The starting design is a 120-residue nanobody set against a HicB family antitoxin from a type II toxin-antitoxin system.

Target: MNRQYTLQYWLDDDWYVGRLLEVPGVFSQAPTLEELKENIKEVYQLMMEDELEDLMLKNKDFKELELTI

Starting design: QVQLQESGGGLVQPGGSLRLSCTASESLFGIAIMGWYRQISGKERELVARIKIGFDKTDYSDSVKGRFTITRDNTKNTVYLQMNSLKRGDTAVYYCNAKDAWSSPIADIWGQGTQVTVSS

The predicted pose of the binder on its target:
Amino acid sequence: MNRQYTLQYWLDDDWYVGRLLEVPGVFSQAPTLEELKENIKEVYQLMMEDELEDLMLKNKDFKELELTI
Amino acid sequence: QVQLQESGGGLVQPGGSLRLSCTASESLFGIAIMGWYRQISGKERELVARIKIGFDKTDYSDSVKGRFTITRDNTKNTVYLQMNSLKRGDTAVYYCNAKDAWSSPIADIWGQGTQVTVSS
């Protein structure tokens, strides 16, 4: 099932601050909106999928997917 | 950038207890995950325990489950590892780790390590 997430964001002292509406605890900040999006994706991965992936892939070149949940 | 300071390591007898502390130089607000890894001599660094702060969720490796407890104190910007029923196999350098979500790019921050030695 494909899922969309809602990035809520605003500017604070020339930094983009954002959070995922649907996933509590996923938030970040960055100097540009594009960097904020990348940070949010990385934080999401760390919070949701990182433990097994880290153990299994630490010695490999990993591939990245955008995952619709 | 956030810095981490570990303390509490030392020499202890089998069956004993130690409490490790890891203090962040700034508020834990922006930290996504904070926890402890260890490196047993001659082996790779392995996860011991962590807190996913925004989820308020703790995870433990199977080898320490039921013996170790990770907690945090936001007023002191500190995470603790209470280590009970220590075994000789717990001898290692213990490292604090933080994934800083408020950094851009996201930062993976490590302390210098603290030695824990379990020996009779």

The structures and binding effects here, however plausible, are computed rather than measured. Numbering runs sequentially along each chain, not by an antibody scheme.

The binder's CDR3 lies along the target strand at Phe27 to Ala30 and against the helix carrying Asn39 and Val43. CDR1 touches target Phe27, Leu46 and Met47, while CDR2 meets target Val23, Met47, Met48 and Asp50. Every replacement is made in the binder, and each mutant is compared with the best design so far.

Ala101 in CDR3 touches target Val43, and its backbone hydrogen-bonds to target Ser28. How would Ala101Tyr fare?

Result: Likely far worse than the starting design. No reliable bound arrangement emerges, perhaps because a ring cannot fit between the target's strand and helix.

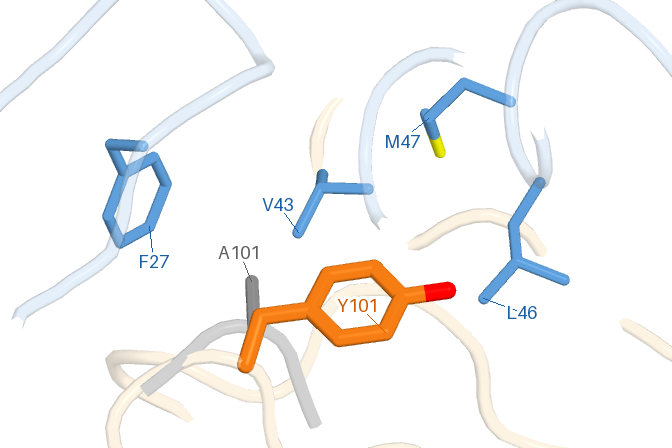
Ala101Tyr near target Phe27, Val43, Leu46 and Met47, with the old side chain gray, the new one orange and the target blue. The close-ups each come from a single predicted structure, whose polar contacts are dashed; the text follows the consensus of the predictions, so the two can differ.

Ser104 in CDR3 rests on target Ala30 and hydrogen-bonds to Asn39. Does Ser104Gly gain or lose affinity?

Result: It is predicted to lose affinity. Glycine only grazes the target, and binder Ile106 loses target Asn39. New hydrogen bonds from neighboring residues to the target strand apparently do not make up for the missing side chain.

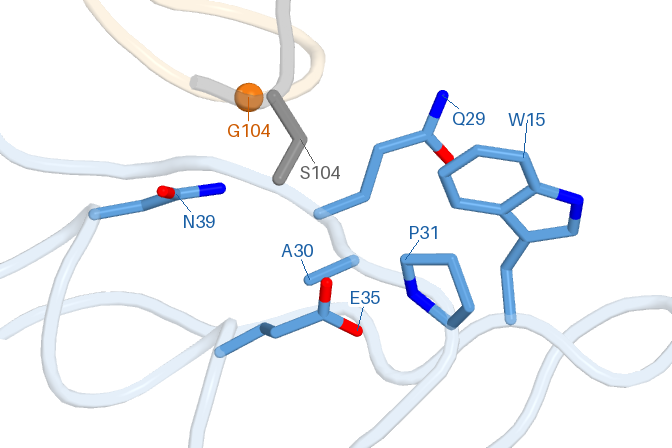
Ser104Gly near target Ala30 and Asn39.

Trp102 in CDR3 covers target Val17, Phe27, Ser28 and Gln29, with a backbone hydrogen bond to Gln29. Does Trp102His improve binding, or is it a liability?

Result: It is a severe predicted liability, leaving no dependable model of the complex. The smaller, more polar ring probably covers too little of this patch.

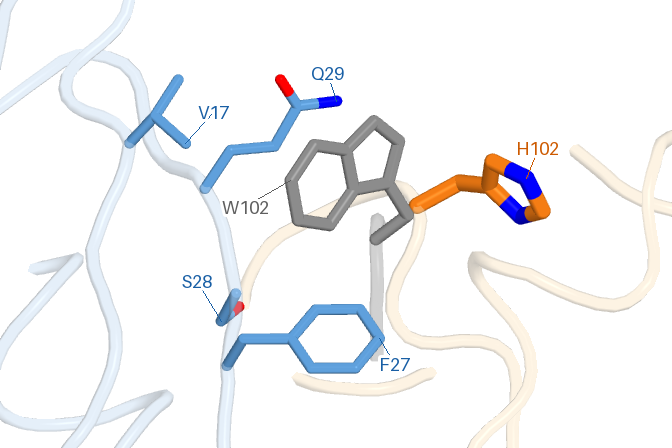
Trp102His, overlaid on the earlier design's pose, beside target Val17, Phe27, Ser28 and Gln29.

What does Ser104Tyr do to affinity, in place of the serine's contacts with target Ala30 and Asn39?

Result: It raises predicted affinity, and this mutant becomes the best design so far. Tyrosine lies against target Ala30, Pro31, Glu35 and Asn39 and hydrogen-bonds to Glu38, while the backbone of binder Ser103 gains a bond to target Asn39. A broad ring with a polar tip seems to suit this partly polar surface.

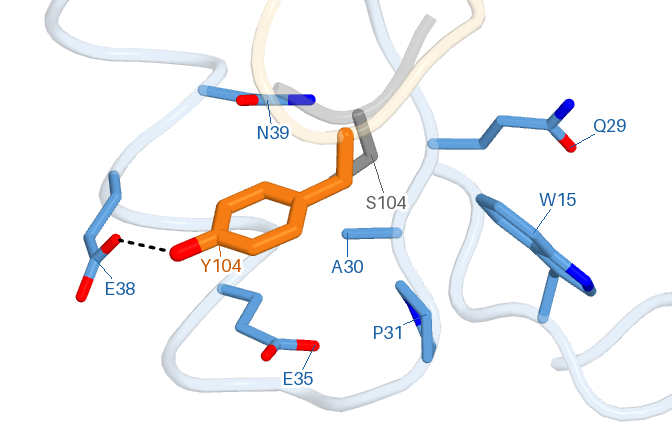
Ser104Tyr among target Ala30, Pro31, Glu35, Glu38 and Asn39.

Tyr104 now spans target Ala30, Pro31, Glu35 and Asn39 and bonds to Glu38. What is the expected effect of Tyr104Asn?

Result: It is expected to diminish binding. Asparagine touches target Trp15, Ala30 and Pro31 and hydrogen-bonds to Glu35 and Asn39. Those bonds seem a poor trade for the ring, the Glu38 link and binder Ser103's backbone bond.

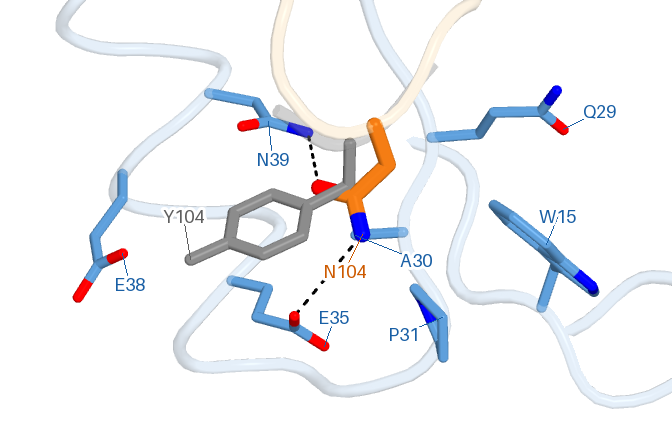
Tyr104Asn near target Trp15, Glu35, Glu38 and Asn39.

Arg50 in CDR2 forms a salt bridge with target Asp50. Were the binder to carry Arg50Val, how would it fare?

Result: Likely worse. Valine makes no lasting contact, binder Ile33 loses target Met47, and binder Phe55 loses target Val23. The charge pair may help seat this whole side of the interface.

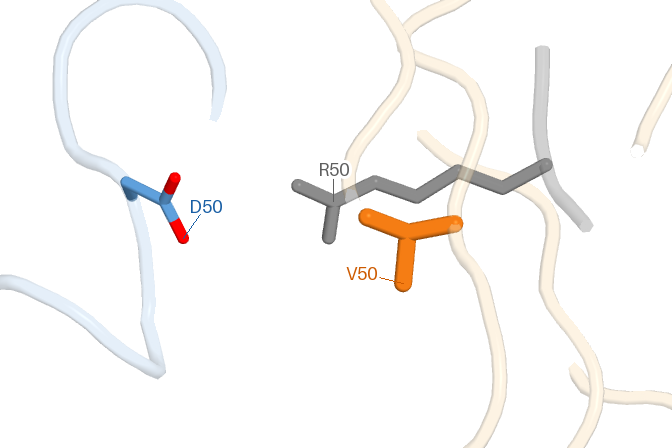
Arg50Val opposite target Asp50.

Trp102 still covers target Val17 and Phe27 to Gln29. Does Trp102Tyr gain or lose affinity?

Result: It loses predicted affinity. Tyrosine keeps the same partners and backbone bond, so these do not explain the loss. Taken with histidine, it suggests that tryptophan's larger nonpolar face matters.

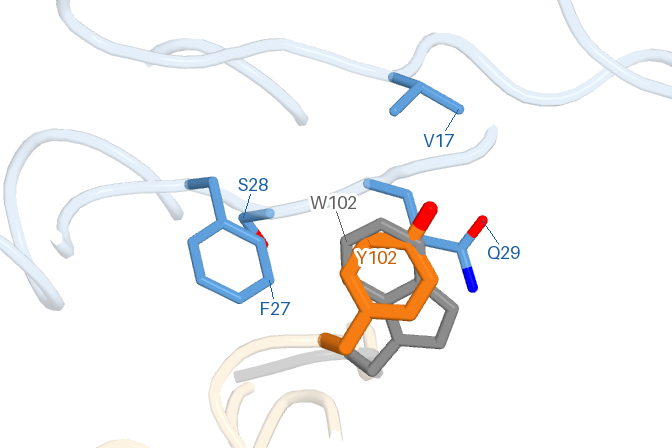
Trp102Tyr against target Val17, Phe27, Ser28 and Gln29.

Is Tyr104Gln, replacing the ring that lies over target Ala30 and Pro31 and bonds to Glu38, an improvement or a liability?

Result: It is a predicted liability. Glutamine touches target Trp15 and Pro31 and bonds to Glu35 and Asn39, but misses Glu38. Binder Ser103 loses its backbone bond and binder Ile106 leaves target Val43. A longer amide apparently cannot stand in for the ring either.

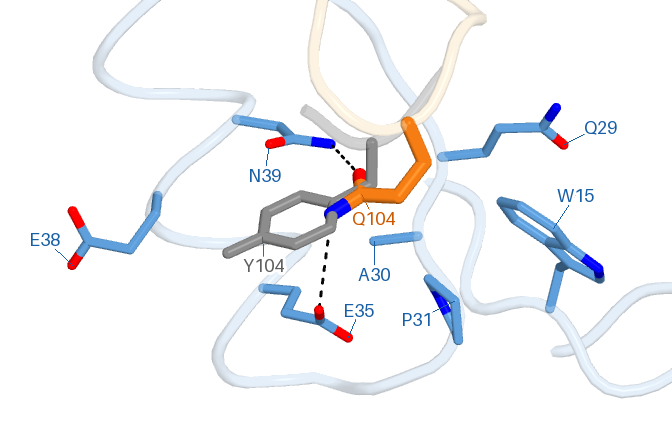
Tyr104Gln near target Trp15, Pro31, Glu35 and Asn39.

Phe29 in CDR1 leans on target Phe27. What does Phe29Val do to affinity?

Result: It leaves predicted affinity about unchanged and is not kept. Valine scarcely reaches target Phe27, suggesting that this aromatic contact contributes little.

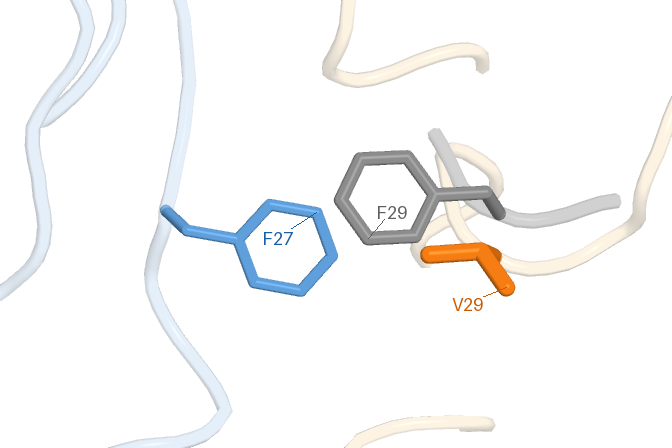
Phe29Val beside target Phe27.

Ile33 in CDR1 sits against target Leu46 and Met47. What effect is expected from Ile33Leu?

Result: Essentially no effect on binding is expected, and isoleucine stays. Leucine meets the same residues, so this nonpolar patch seems to accept either shape.

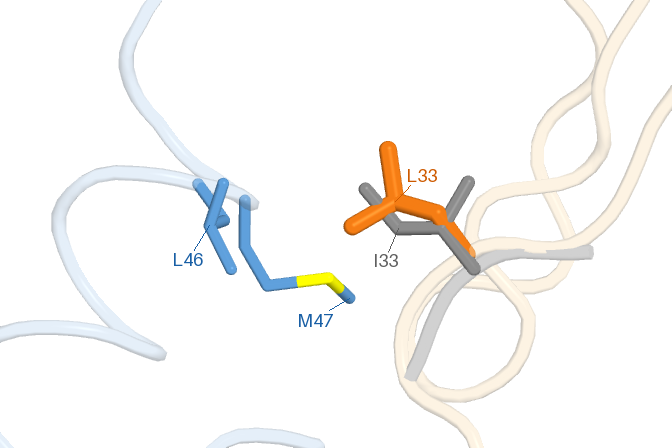
Ile33Leu against target Leu46 and Met47.

Ala32 in CDR1 just brushes target Val43 and Met47. How would the binder fare with Ala32Thr?

Result: Likely worse. Threonine makes fuller contact with target Met47, but binder Phe29 loses target Phe27 and binder Phe55 loses target Gly25. The added bulk may nudge its neighbors off the surface.

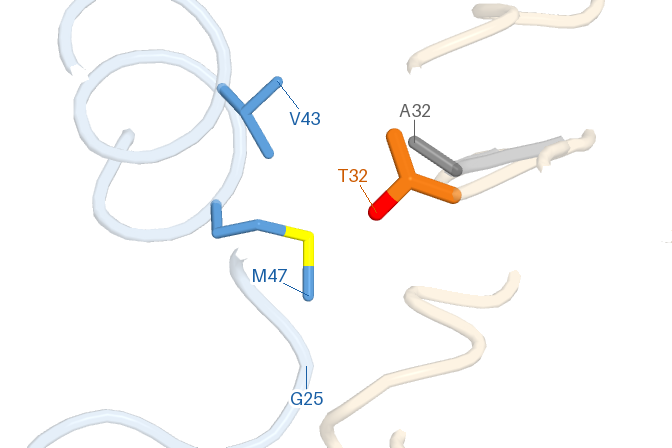
Ala32Thr near target Gly25, Val43 and Met47.

Does Tyr104Pro gain or lose affinity, in place of tyrosine's contacts from target Ala30 to Asn39?

Result: It is predicted to lose a great deal. Proline touches only target Asn39, which binder Ser103 and Ile106 both let go, and the loop's bonds to the strand rearrange. Proline probably constrains the backbone as well as removing the aromatic surface.

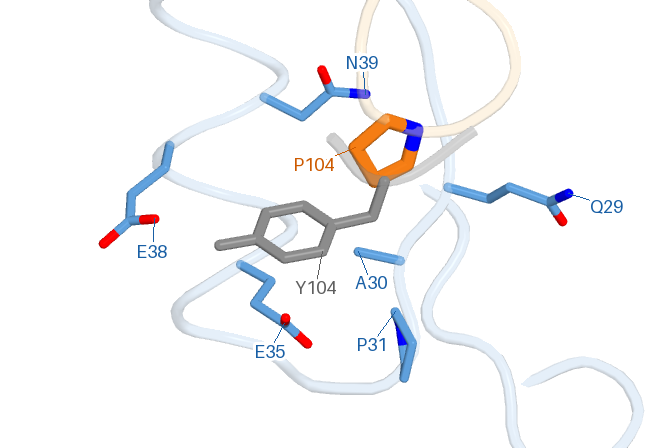
Tyr104Pro near target Ala30, Pro31, Glu38 and Asn39.

Phe55 in CDR2 nestles among target Val23, Gly25, Met47 and Met48. Does Phe55Gly help or hurt binding?

Result: It is predicted to hurt badly, and the binder finds no convincing placement. Removing the ring presumably empties a hydrophobic anchoring site.

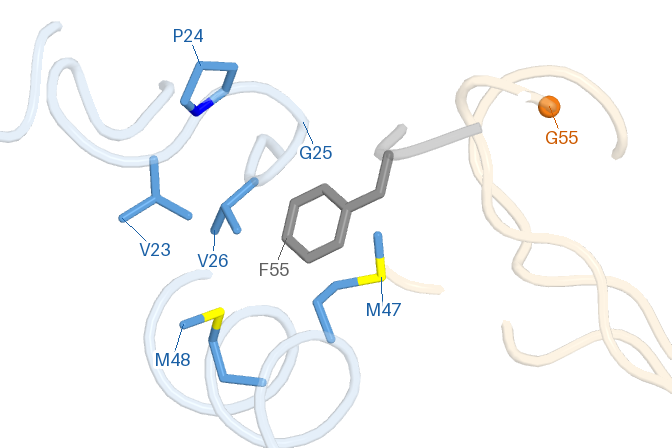
Phe55Gly, overlaid on the earlier design's pose, near target Val23, Gly25, Met47 and Met48.

What does Tyr104His do to affinity, swapping the ring that rests on target Ala30 and Pro31 and bonds to Glu38?

Result: It lowers predicted affinity. Histidine touches target Trp15, Ala30, Pro31 and Glu35 and bonds to Glu35 and Asn39. Like the amides, it lacks the Glu38 link and costs binder Ser103 its backbone bond, so tyrosine's reach may matter as well as its ring.

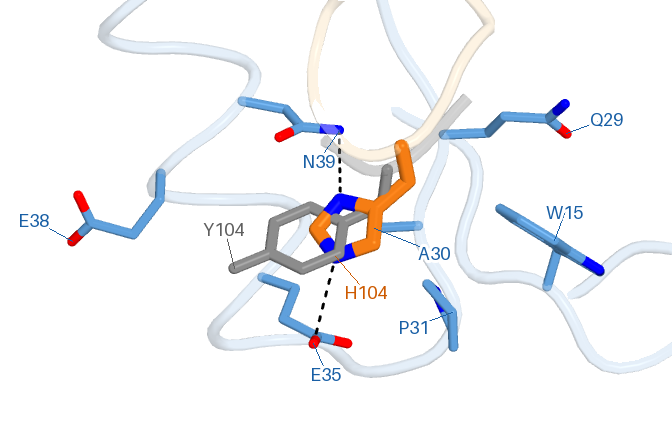
Tyr104His near target Trp15, Glu35, Glu38 and Asn39.

Ser103 in CDR3 hydrogen-bonds to target Asn39 through its backbone. What is the expected effect of Ser103Thr?

Result: It is expected to enhance binding, and this mutant, which also carries Tyr104, becomes the best design so far. The same backbone bond remains, so contacts do not explain the gain. The branched side chain might steady the loop.

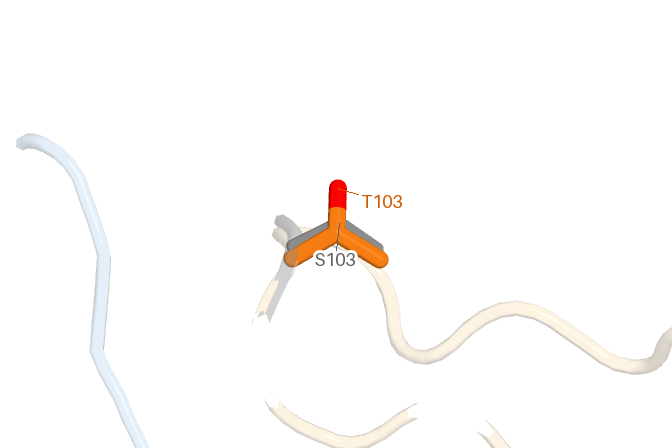
Ser103Thr, with no target residue close enough to be drawn.

Were Ile33Ser to replace the side chain lying on target Leu46 and Met47, how would the binder fare?

Result: Likely worse. Serine holds no steady contact, and binder Ile106 loses target Val43, although binder Tyr104 adds packing against target Glu38. A small polar group probably leaves the nonpolar patch uncovered.

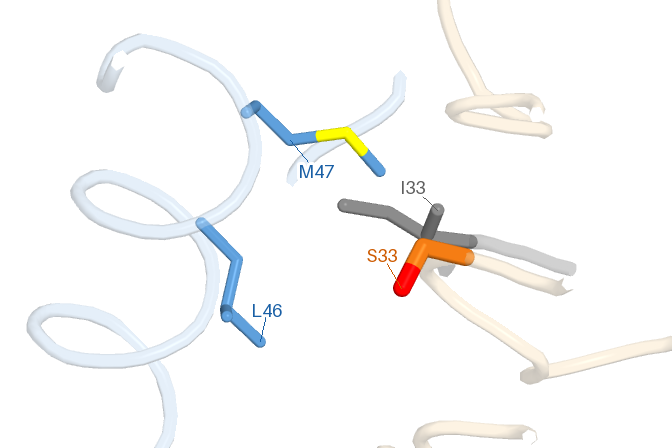
Ile33Ser opposite target Leu46 and Met47.

With Thr103 in place, Tyr104 still lies across the target surface from Ala30 to Asn39. Does Tyr104Pro gain or lose affinity here?

Result: The predicted loss is again large. Proline touches target Ala30 and Asn39, but binder Thr103 and Ile106 lose Asn39, and binder Trp102's backbone bonds shift. Threonine next door does not appear to make proline tolerable.

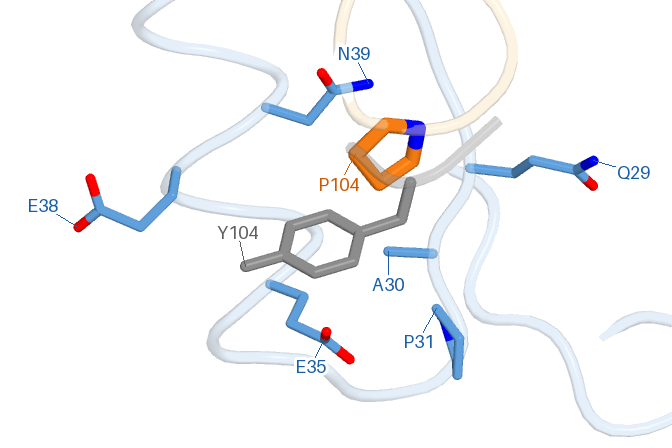
Tyr104Pro near target Ala30, Glu38 and Asn39.

Is Ile33Val, at the contact with target Leu46 and Met47, an improvement or a liability?

Result: Neither, as it is predicted to be roughly neutral, and it is not kept. Valine only skims both residues. Binder Ile106 loses target Val43 here too, so serine's penalty more likely reflects its own polarity or smaller size.

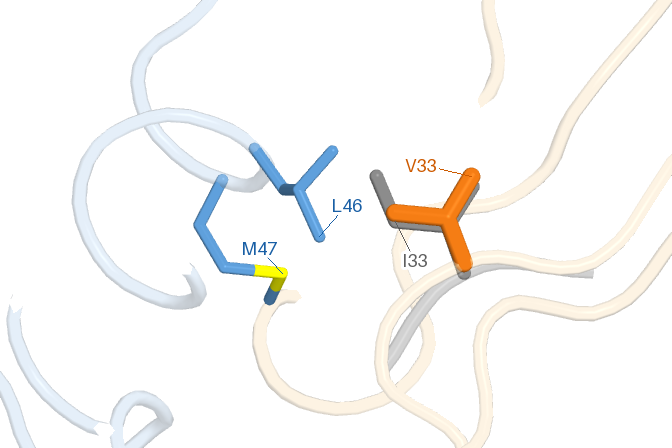
Ile33Val beside target Leu46 and Met47.

Pro105 in CDR3 makes only glancing contact with target Asn39. What does Pro105Ile do to affinity?

Result: It lowers predicted affinity sharply, with no trustworthy docked structure. So light a contact hardly explains this, and proline may instead hold the loop in shape.

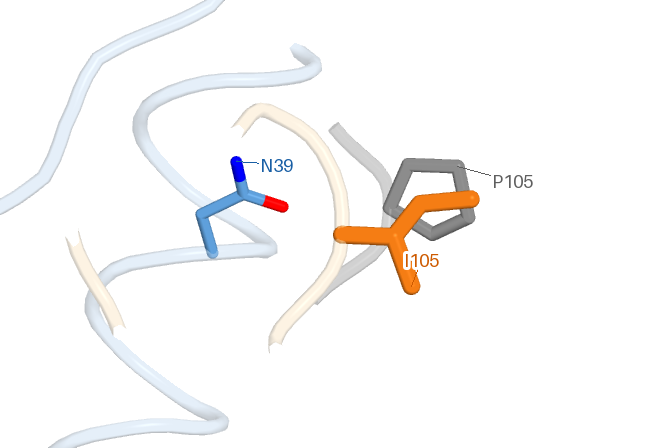
Pro105Ile near target Asn39.

The best design overall carries Ser103Thr/Ser104Tyr. It is predicted to bind better than the start, and its modelled interface is moderately confident.

Final design: QVQLQESGGGLVQPGGSLRLSCTASESLFGIAIMGWYRQISGKERELVARIKIGFDKTDYSDSVKGRFTITRDNTKNTVYLQMNSLKRGDTAVYYCNAKDAWTYPIADIWGQGTQVTVSS

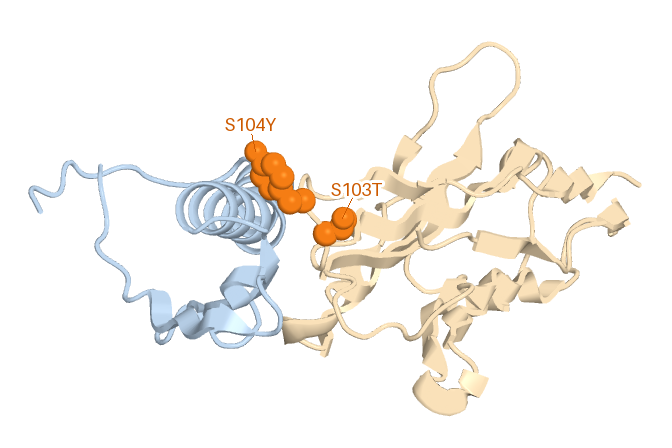
The final complex, with the target pale blue, the binder pale orange and the side chains of Ser103Thr/Ser104Tyr as orange spheres.

What does this target want from a binder? The predictions favor large aromatic side chains at three sites: Trp102 on the target strand around Phe27, Tyr104 reaching from target Pro31 to Glu38, and Phe55 beside target Met47 and Met48. They also favor Arg50 opposite target Asp50, threonine at binder position 103 and proline at 105. Binder position 33 does similarly with isoleucine, leucine or valine, and position 29 tolerates valine.

The predictions argue against adding bulk at binder Ala32 or Ala101, shrinking the aromatic anchors, removing the Arg50 salt bridge, or placing serine at 33. At 104, they disfavor glycine, amides, histidine and especially proline, which suggests that new hydrogen bonds alone do not replace a well-fitted ring.